The target is the antitoxin Xre/MbcA/ParS-like toxin-binding domain-containing protein from unclassified Marinobacter.

Target sequence: MTTATQKNNEIDDRQVLGKAFCNAAETLGISRADAAGIIGRERTGVARDGIDPKSKAGELALMLIRVYRGLYAVVGGDQENMRHWVATDNQYFGQSPRQMIESCQGLVRVLMYLDAIRGKV

Starting binder, a 92-residue minibinder: MTLEEIAELLKEELAKRKGVKNPEEVRSALSEAFGEVFKKLKNEEERQKFYFILPRVMLNFVDEVAGDDEKRKKELRKVFFEFLMEVNKKQQ

Folding the sequences together gives this model.
Amino acid sequence: MTTATQKNNEIDDRQVLGKAFCNAAETLGISRADAAGIIGRERTGVARDGIDPKSKAGELALMLIRVYRGLYAVVGGDQENMRHWVATDNQYFGQSPRQMIESCQGLVRVLMYLDAIRGKV
Amino acid sequence: MTLEEIAELLKEELAKRKGVKNPEEVRSALSEAFGEVFKKLKNEEERQKFYFILPRVMLNFVDEVAGDDEKRKKELRKVFFEFLMEVNKKQQ
Repeated sequence: MTTATQKNNEIDDRQVLGKAFCNAAETLGISRADAAGIIGRERTGVARDGIDPKSKAGELALMLIRVYRGLYAVVGGDQENMRHWVATDNQYFGQSPRQMIESCQGLVRVLMYLDAIRGKV
Repeated sequence: MTLEEIAELLKEELAKRKGVKNPEEVRSALSEAFGEVFKKLKNEEERQKFYFILPRVMLNFVDEVAGDDEKRKKELRKVFFEFLMEVNKKQQ
């Protein structure tokens, strides 16, 4: 049986993930509606309820946050440069990272690409 | 050619130009090394391998040129990023 303290921690975790996800999406230049759609949620539900880290939406949210962090490491944290990269066609993908992340498979490919740049030897 | 062979070709071309110091020279080194390797790629599969490894190799190169100077490192990483964006926009 979940204790009151355990329930409060779970609520906190959902709100923390939701905030981190929305911040990552905003920094990458992705609207809140589009970001919610990427993880299979609705904009108002994400804002109100956060994101359960144990859900499939939570797994996708964590992947997008990792994309943000990986891009940050490569580009040096300049928001305009990160947004430019996300929106610009990429020769490796044959389309923009923004288009790629509309699917789970594409999101994984973008994440793997950024991980490779970081020298995951 | 394998991914590793393409990476080594790019590293070799950049090594020929490791004496560069200012942003314009670094930009030219990246462009020239890109062109020399690109000429040797035979098909789309090899071009895909090249596009995949290019950012890692070039980022390592600019970091090496910059050394321990954080201001210079940020400056040359900007040169790298601007070049990467130019590569991505090309259809040729």

No laboratory measurement stands behind what follows: the structures and the binding outcomes alike are computational predictions.

## Mutant 1: F52→Y + R56→M + V87→L

The starting binder was the first working design. On its helix 3, F52 sat against target Y92, Y113 and A116, and R56 against target I117, G119 and V121. On helix 4, the backbone of V87 hydrogen-bonded to target Q91. The three swaps together brought a large predicted loss, so the working design stayed as it was. The mutant's modelled complex was too uncertain for its contacts to be read. One plausible factor is that R56→M removed a positive charge, but the swaps cannot be separated.

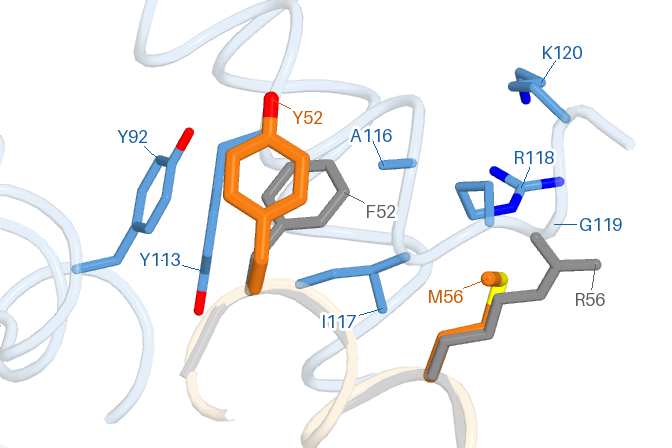
Binder swaps F52→Y and R56→M laid onto the earlier design's pose, with old side chains gray, new ones orange and target residues, including Y92, Y113 and I117, blue. Each close-up shows one of several predicted models, with close polar atoms joined by dashes; some don't hold up in repeat predictions, and the text doesn't count them.

## Mutant 2: Y51→W + N60→Q + M85→F

Y51, on helix 3, lay against target Q91 and Y92. N60, on the same helix, had no steady contact with the target. M85, on helix 4, filled a spot beside target H84, W85 and T88. This mutant showed a predicted loss and was set aside. Its placement on the target was not reliable enough to list new contacts. M85→F put a rigid ring where a flexible chain had been, which may have fitted poorly, though the trio leaves the cause open.

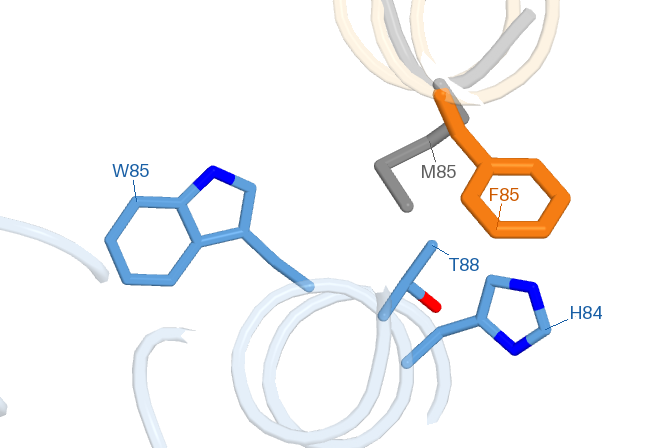
Binder swap M85→F beside target H84, W85 and T88.

## Mutant 3: F52→W

Here F52 was changed alone. Its phenylalanine ring rested on target Y92, Y113 and A116. The result was a predicted gain, and W52 entered the working design. The tryptophan touched the same three target residues, so the contact list alone does not explain the improvement. A likely reason is size: the larger aromatic side chain can bury more nonpolar surface among the same neighbors.

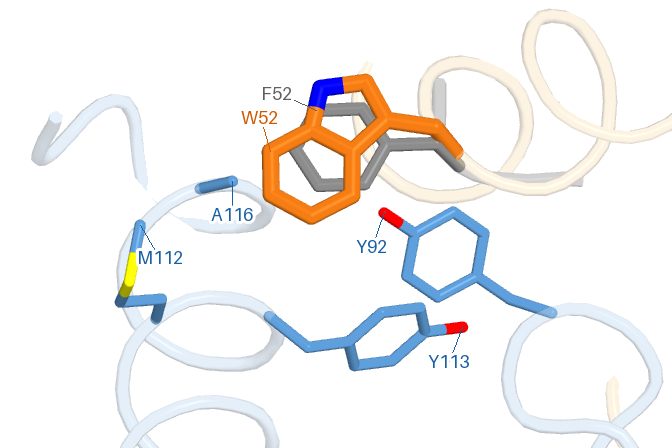
Binder swap F52→W near target Y92, M112, Y113 and A116.

## Mutant 4: Q48→H + N60→Q + K90→R

Q48, near the start of helix 3, only grazed target Q91 and Y92. N60 again had no steady contact, and K90, on helix 4, made slight contact with target Q91. The combination gave a predicted gain, and all three swaps were carried forward. The side chain of H48 now hydrogen-bonded to the backbone of target Y92 and also lay against that residue. The backbone of R90 hydrogen-bonded to target Q91, while Q60 still touched nothing steadily. Elsewhere, K89 gained contact with target T88 and R56 lost its contact with G119. Histidine is both polar and aromatic, which probably suits Y92, but the gain belongs to the set.

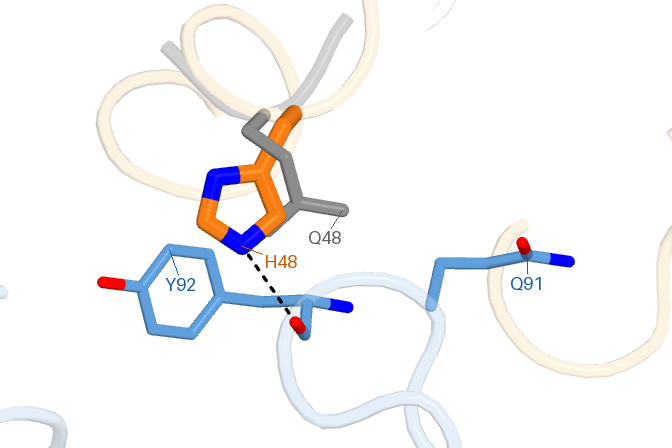
Binder swap Q48→H beside target Q91 and Y92.

## Mutant 5: K11→Q + Y51→W + W52→Y

K11, on helix 1, had no steady target contact. Y51 lay on target Q91 and Y92, and W52 on target Y92, Y113 and A116. Together the swaps produced a large predicted loss, and none was kept. W51 held the same contacts as Y51, but Y52 no longer reached Y113, perhaps because its ring system is smaller. On helix 4, K78 gained a salt bridge with target D78 and N88 a side-chain hydrogen bond to the backbone of D89. Against that, V87 and R90 lost their backbone hydrogen bonds to Q91, and K89 lost its hydrogen bond to H84.

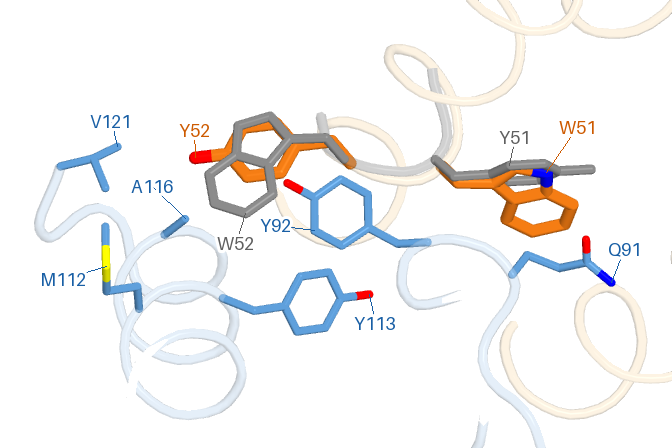
Binder swaps W52→Y and Y51→W among target residues including Q91, Y92, Y113 and A116.

## Mutant 6: M85→F

M85 was now changed by itself, from its place against target H84, W85 and T88. The prediction was a large loss, and methionine stayed in the working design. No trustworthy set of contacts emerged for F85. Since this was the only swap, the loss can be assigned to it; the likely reason is that a bulky, rigid ring fits this spot less well than methionine's slender, flexible chain.

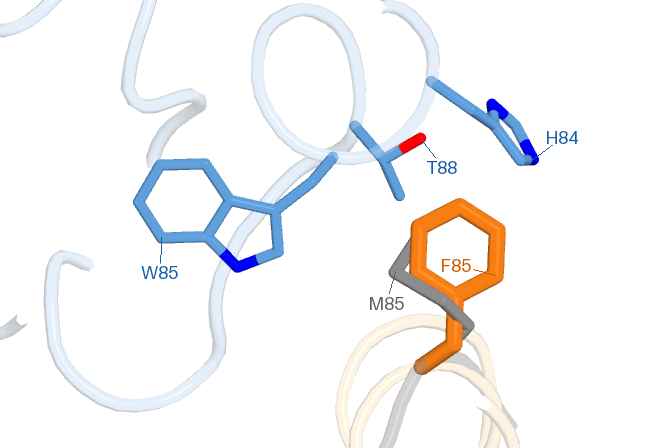
Binder swap M85→F, tested alone, beside target H84, W85 and T88.

## Mutant 7: M85→A

The same methionine, touching the same three target residues, was next cut back to alanine. Again there was a large predicted loss, and the swap was dropped. The model did not settle on a dependable pose. Alanine is nonpolar like methionine but much shorter, so it probably leaves the space beside H84, W85 and T88 poorly filled.

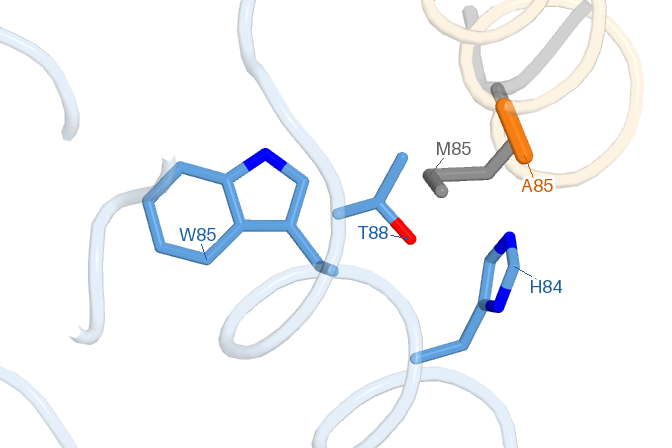
Binder swap M85→A beside target H84, W85 and T88.

## Mutant 8: H48→D + P55→I + K89→N

H48 hydrogen-bonded to the backbone of target Y92 and lay against its side. P55, further along helix 3, rested on target I117. K89, on helix 4, hydrogen-bonded to target H84 and touched T88. The three swaps led to a large predicted loss, leaving the working design unchanged. The complex could not be modelled with confidence. H48→D exchanged an aromatic ring for a small, negatively charged group, a possible contributor, but no single swap can be blamed.

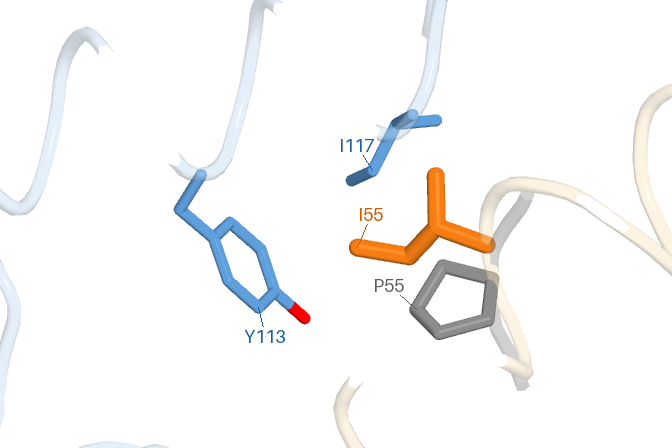
Binder swap P55→I laid onto the earlier design's pose, near target Y113 and I117.

## Mutant 9: H48→S

This mutant changed only H48, with its hydrogen bond to the backbone of target Y92 and its contact with that residue. It showed a predicted loss, and histidine was retained. S48 merely brushed Y92, and the hydrogen bond was gone. Serine is polar too, but it is small and has no ring, so it likely cannot replace what histidine offered.

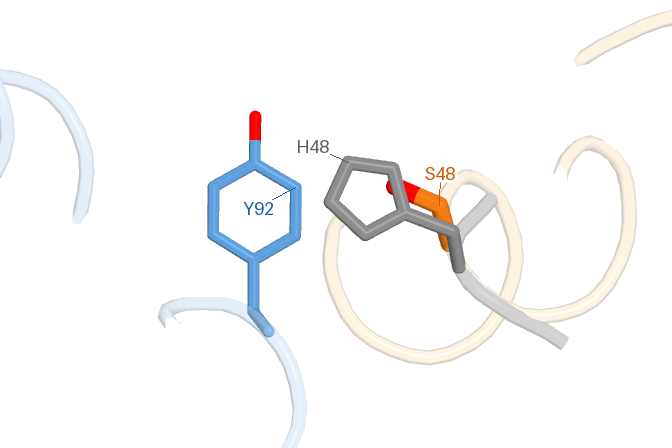
Binder swap H48→S beside target Y92.

## Mutant 10: P55→M + K89→E + Q92→E

P55 rested on target I117, K89 hydrogen-bonded to target H84 and touched T88, and Q92, in the loop after helix 4, made only slight contact with target Q91. The outcome was a large predicted loss, and the working design stood. Contacts in the mutant could not be assigned with confidence. K89→E reversed a charge beside H84 and may have mattered, but the three effects remain tangled.

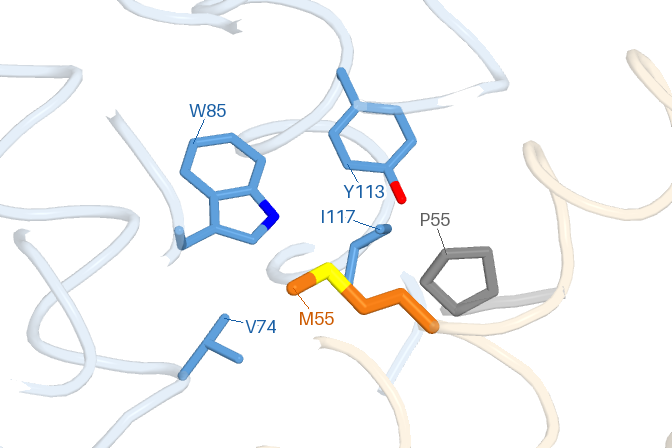
Binder swap P55→M near target V74, W85, Y113 and I117.

## Mutant 11: V62→A

V62 is on helix 3 but had no steady contact with the target. Trimming it to alanine left predicted binding essentially unchanged, and the working design kept its valine. A62 made no steady contact either. A modest reduction in size away from the target would be expected to matter little at the interface.

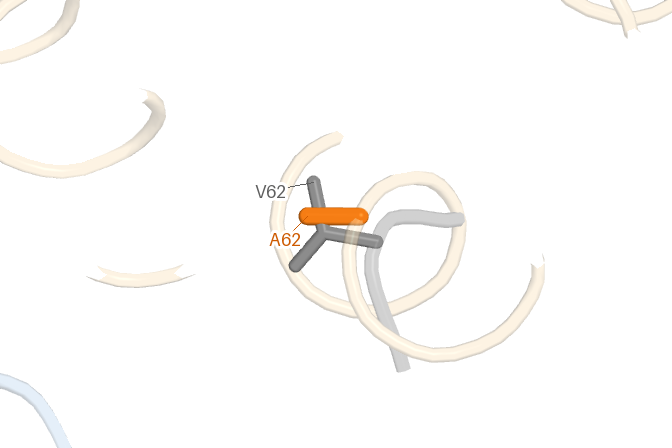
Binder swap V62→A, with no target residue close enough to be drawn.

## Mutant 12: W52→Y

W52 lay on target Y92, Y113 and A116, and here it alone became tyrosine. There was a predicted loss, and the tryptophan stayed. Y52 kept Y92 and A116 but lost Y113; on helix 4, K89 also lost its contact with T88. The smaller aromatic side chain probably covers less of this nonpolar patch.

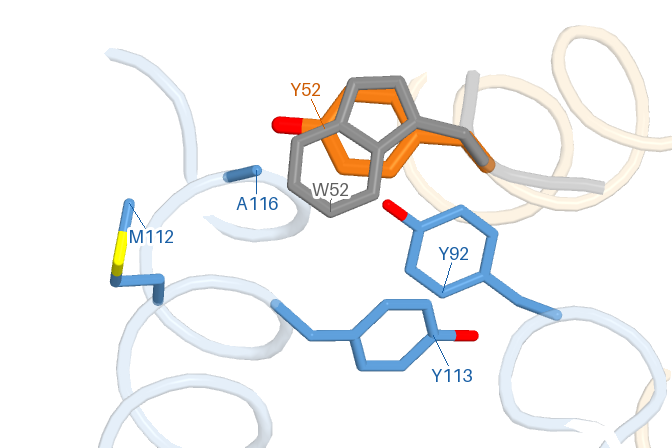
Binder swap W52→Y near target Y92, M112, Y113 and A116.

## Mutant 13: Y51→W + L59→Y + F80→M

Y51 lay on target Q91 and Y92. L59, on helix 3, only skimmed target V74 and I117, and F80, on helix 4, did the same with V74. The trio gave a predicted gain, and all three swaps joined the working design. Y59 now sat firmly against V74, I117 and R118, while W51 kept its partners and M80 still just grazed V74. K78 formed a salt bridge with target D78, although E82 placed a like charge near that aspartate. Lost were R77's side-chain hydrogen bond to the backbone of A73, V87's backbone hydrogen bond to Q91 and N88's contact with N90. Y59's larger aromatic surface may have helped, but the gain cannot be divided among the swaps.

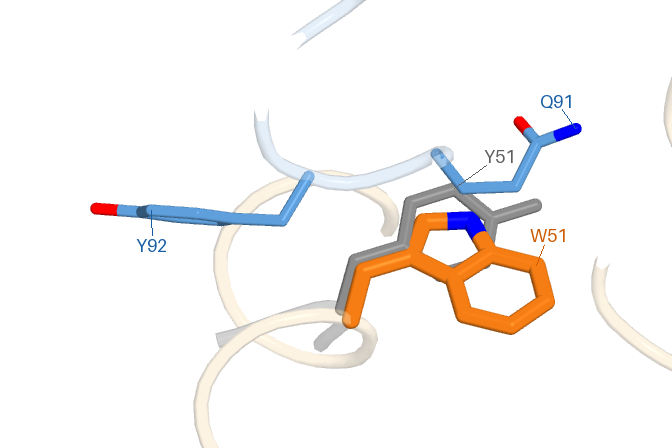
Binder swap Y51→W beside target Q91 and Y92.

## Mutant 14: E82→V

E82, on helix 4, hydrogen-bonded to target N81 but also sat near target D78, which carries the same negative charge. Replacing it with valine made no real difference to the prediction, so glutamate remained. V82 only grazed N81, and K78 gave up its salt bridge with D78, touching G76 instead. Relief from the like charge may have been offset by these lost polar contacts.

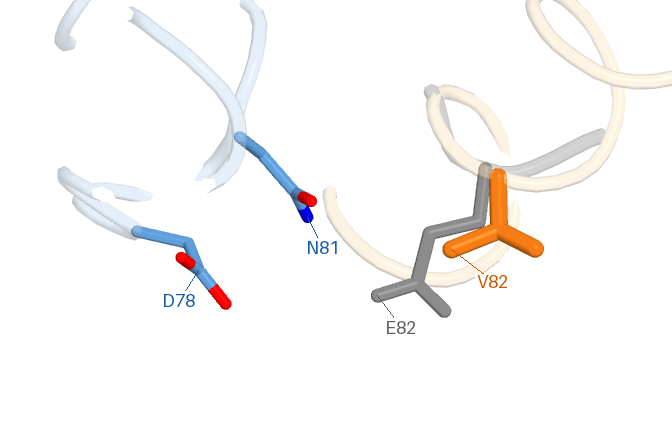
Binder swap E82→V near target D78 and N81.

## Mutant 15: Y59→F + F81→Q + E82→K

Y59 lay on target V74, I117 and R118. F81, on helix 4, was set against target V75, N81 and W85, and E82 hydrogen-bonded to N81 near D78. These swaps caused a large predicted loss and were discarded. The model gave no dependable contacts. F81→Q put a polar chain in place of an aromatic one beside V75 and W85, a plausible but unisolated cause.

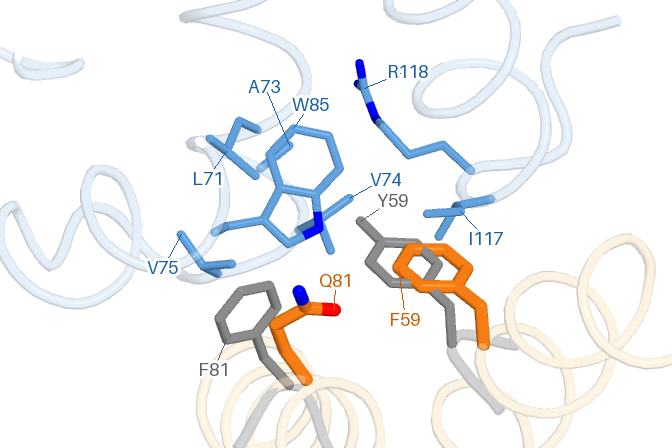
Binder swaps F81→Q and Y59→F among target residues including V74, V75, W85 and I117.

## Mutant 16: K74→F + R77→P + Q91→L

All three positions are on helix 4. K74 lay on target G76, R77 lightly touched target A73, V74, V75 and G76, and binder Q91 met target Q91 through both a backbone hydrogen bond and side-chain contact. The mutant showed a predicted loss and went no further. F74 and P77 kept only faint contacts, and L91 retained just the backbone hydrogen bond. Y59 lost V74 and K89 its hydrogen bond to H84, despite new contacts from K11 to V121 and from R56 to the backbone of A116. Replacing polar and charged side chains with nonpolar ones may have suited this edge badly, though the swaps were not tested apart.

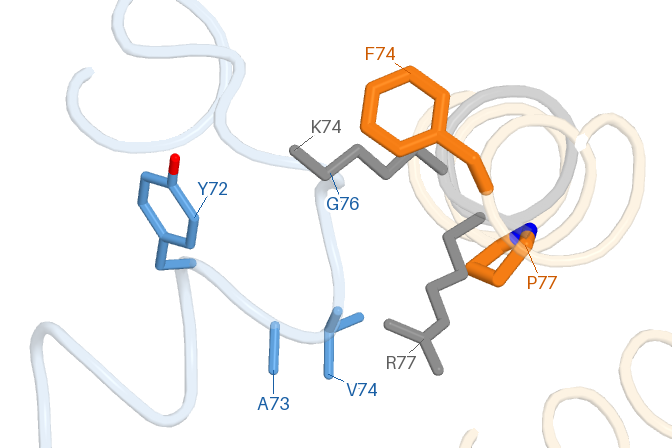
Binder swaps R77→P and K74→F near target Y72, A73, V74 and G76.

## Mutant 17: W51→Y + W52→F + M85→A

W51 lay on target Q91 and Y92, W52 on target Y92, Y113 and A116, and M85 on target H84, W85 and T88. Changing all three gave a large predicted loss, and the working design was left intact. No reliable pose was available to show what replaced those contacts. All three swaps reduced side-chain size, so lost nonpolar coverage is a likely factor, without showing how much each contributed.

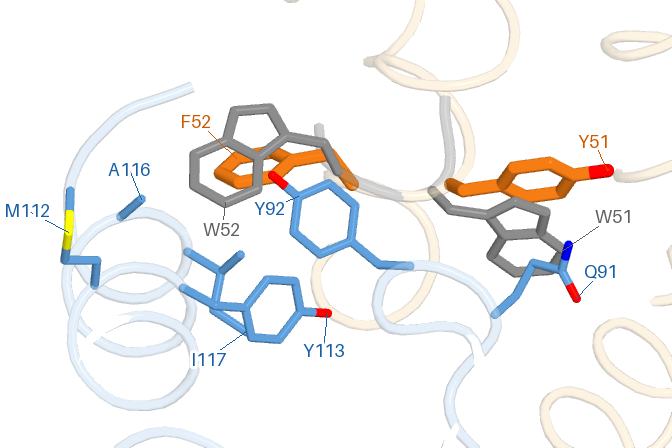
Binder swaps W52→F and W51→Y near target residues including Q91, Y92, Y113 and A116.

## The best design

The best design was the one established by mutant 13. It carries Q48→H, Y51→W, F52→W, L59→Y, N60→Q, F80→M and K90→R, and showed a large predicted gain over the starting binder.

Best binder sequence: MTLEEIAELLKEELAKRKGVKNPEEVRSALSEAFGEVFKKLKNEEERHKFWWILPRVMYQFVDEVAGDDEKRKKELRKVMFEFLMEVNKRQQ

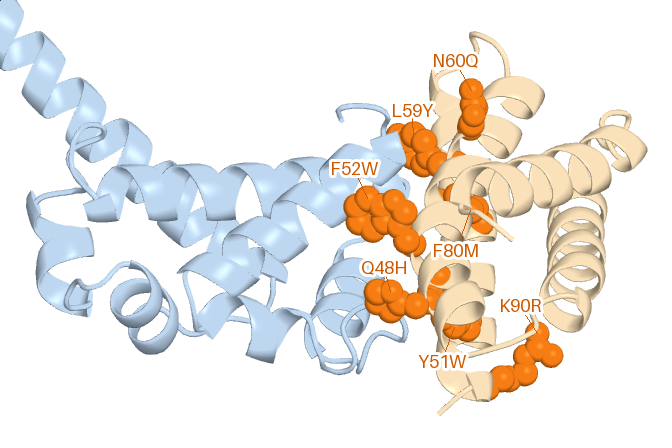
The whole final complex, with the target pale blue, the binder pale orange and the side chains that differ from the start shown as orange spheres.

## What this target wants from a binder

The predictions favor a broad aromatic and nonpolar face on helix 3. Position 52 is the clearest case: against target Y92, Y113 and A116, tryptophan did better than phenylalanine or tyrosine when each was compared alone. Tryptophan at 51 and tyrosine at 59 belong to the best design, but their separate worth is unproven. Position 48 favors histidine, which both hydrogen-bonds to the backbone of Y92 and lies against it; serine alone was worse.

On helix 4, position 85 favors methionine beside H84, W85 and T88, since both phenylalanine and alanine alone brought large predicted losses. F81 supplies an aromatic contact with V75, N81 and W85. Around it, K78 pairs with the negative charge of D78, and K89 hydrogen-bonds to H84. Position 82 tolerated valine, so its glutamate seems dispensable.

What to avoid is a smaller ring at 52, a small side chain at 48, and either a bulky ring or a short stub at 85. Changes to P55, R56, F81 or K89 appeared only in losing combinations, so caution there is sensible but not proven.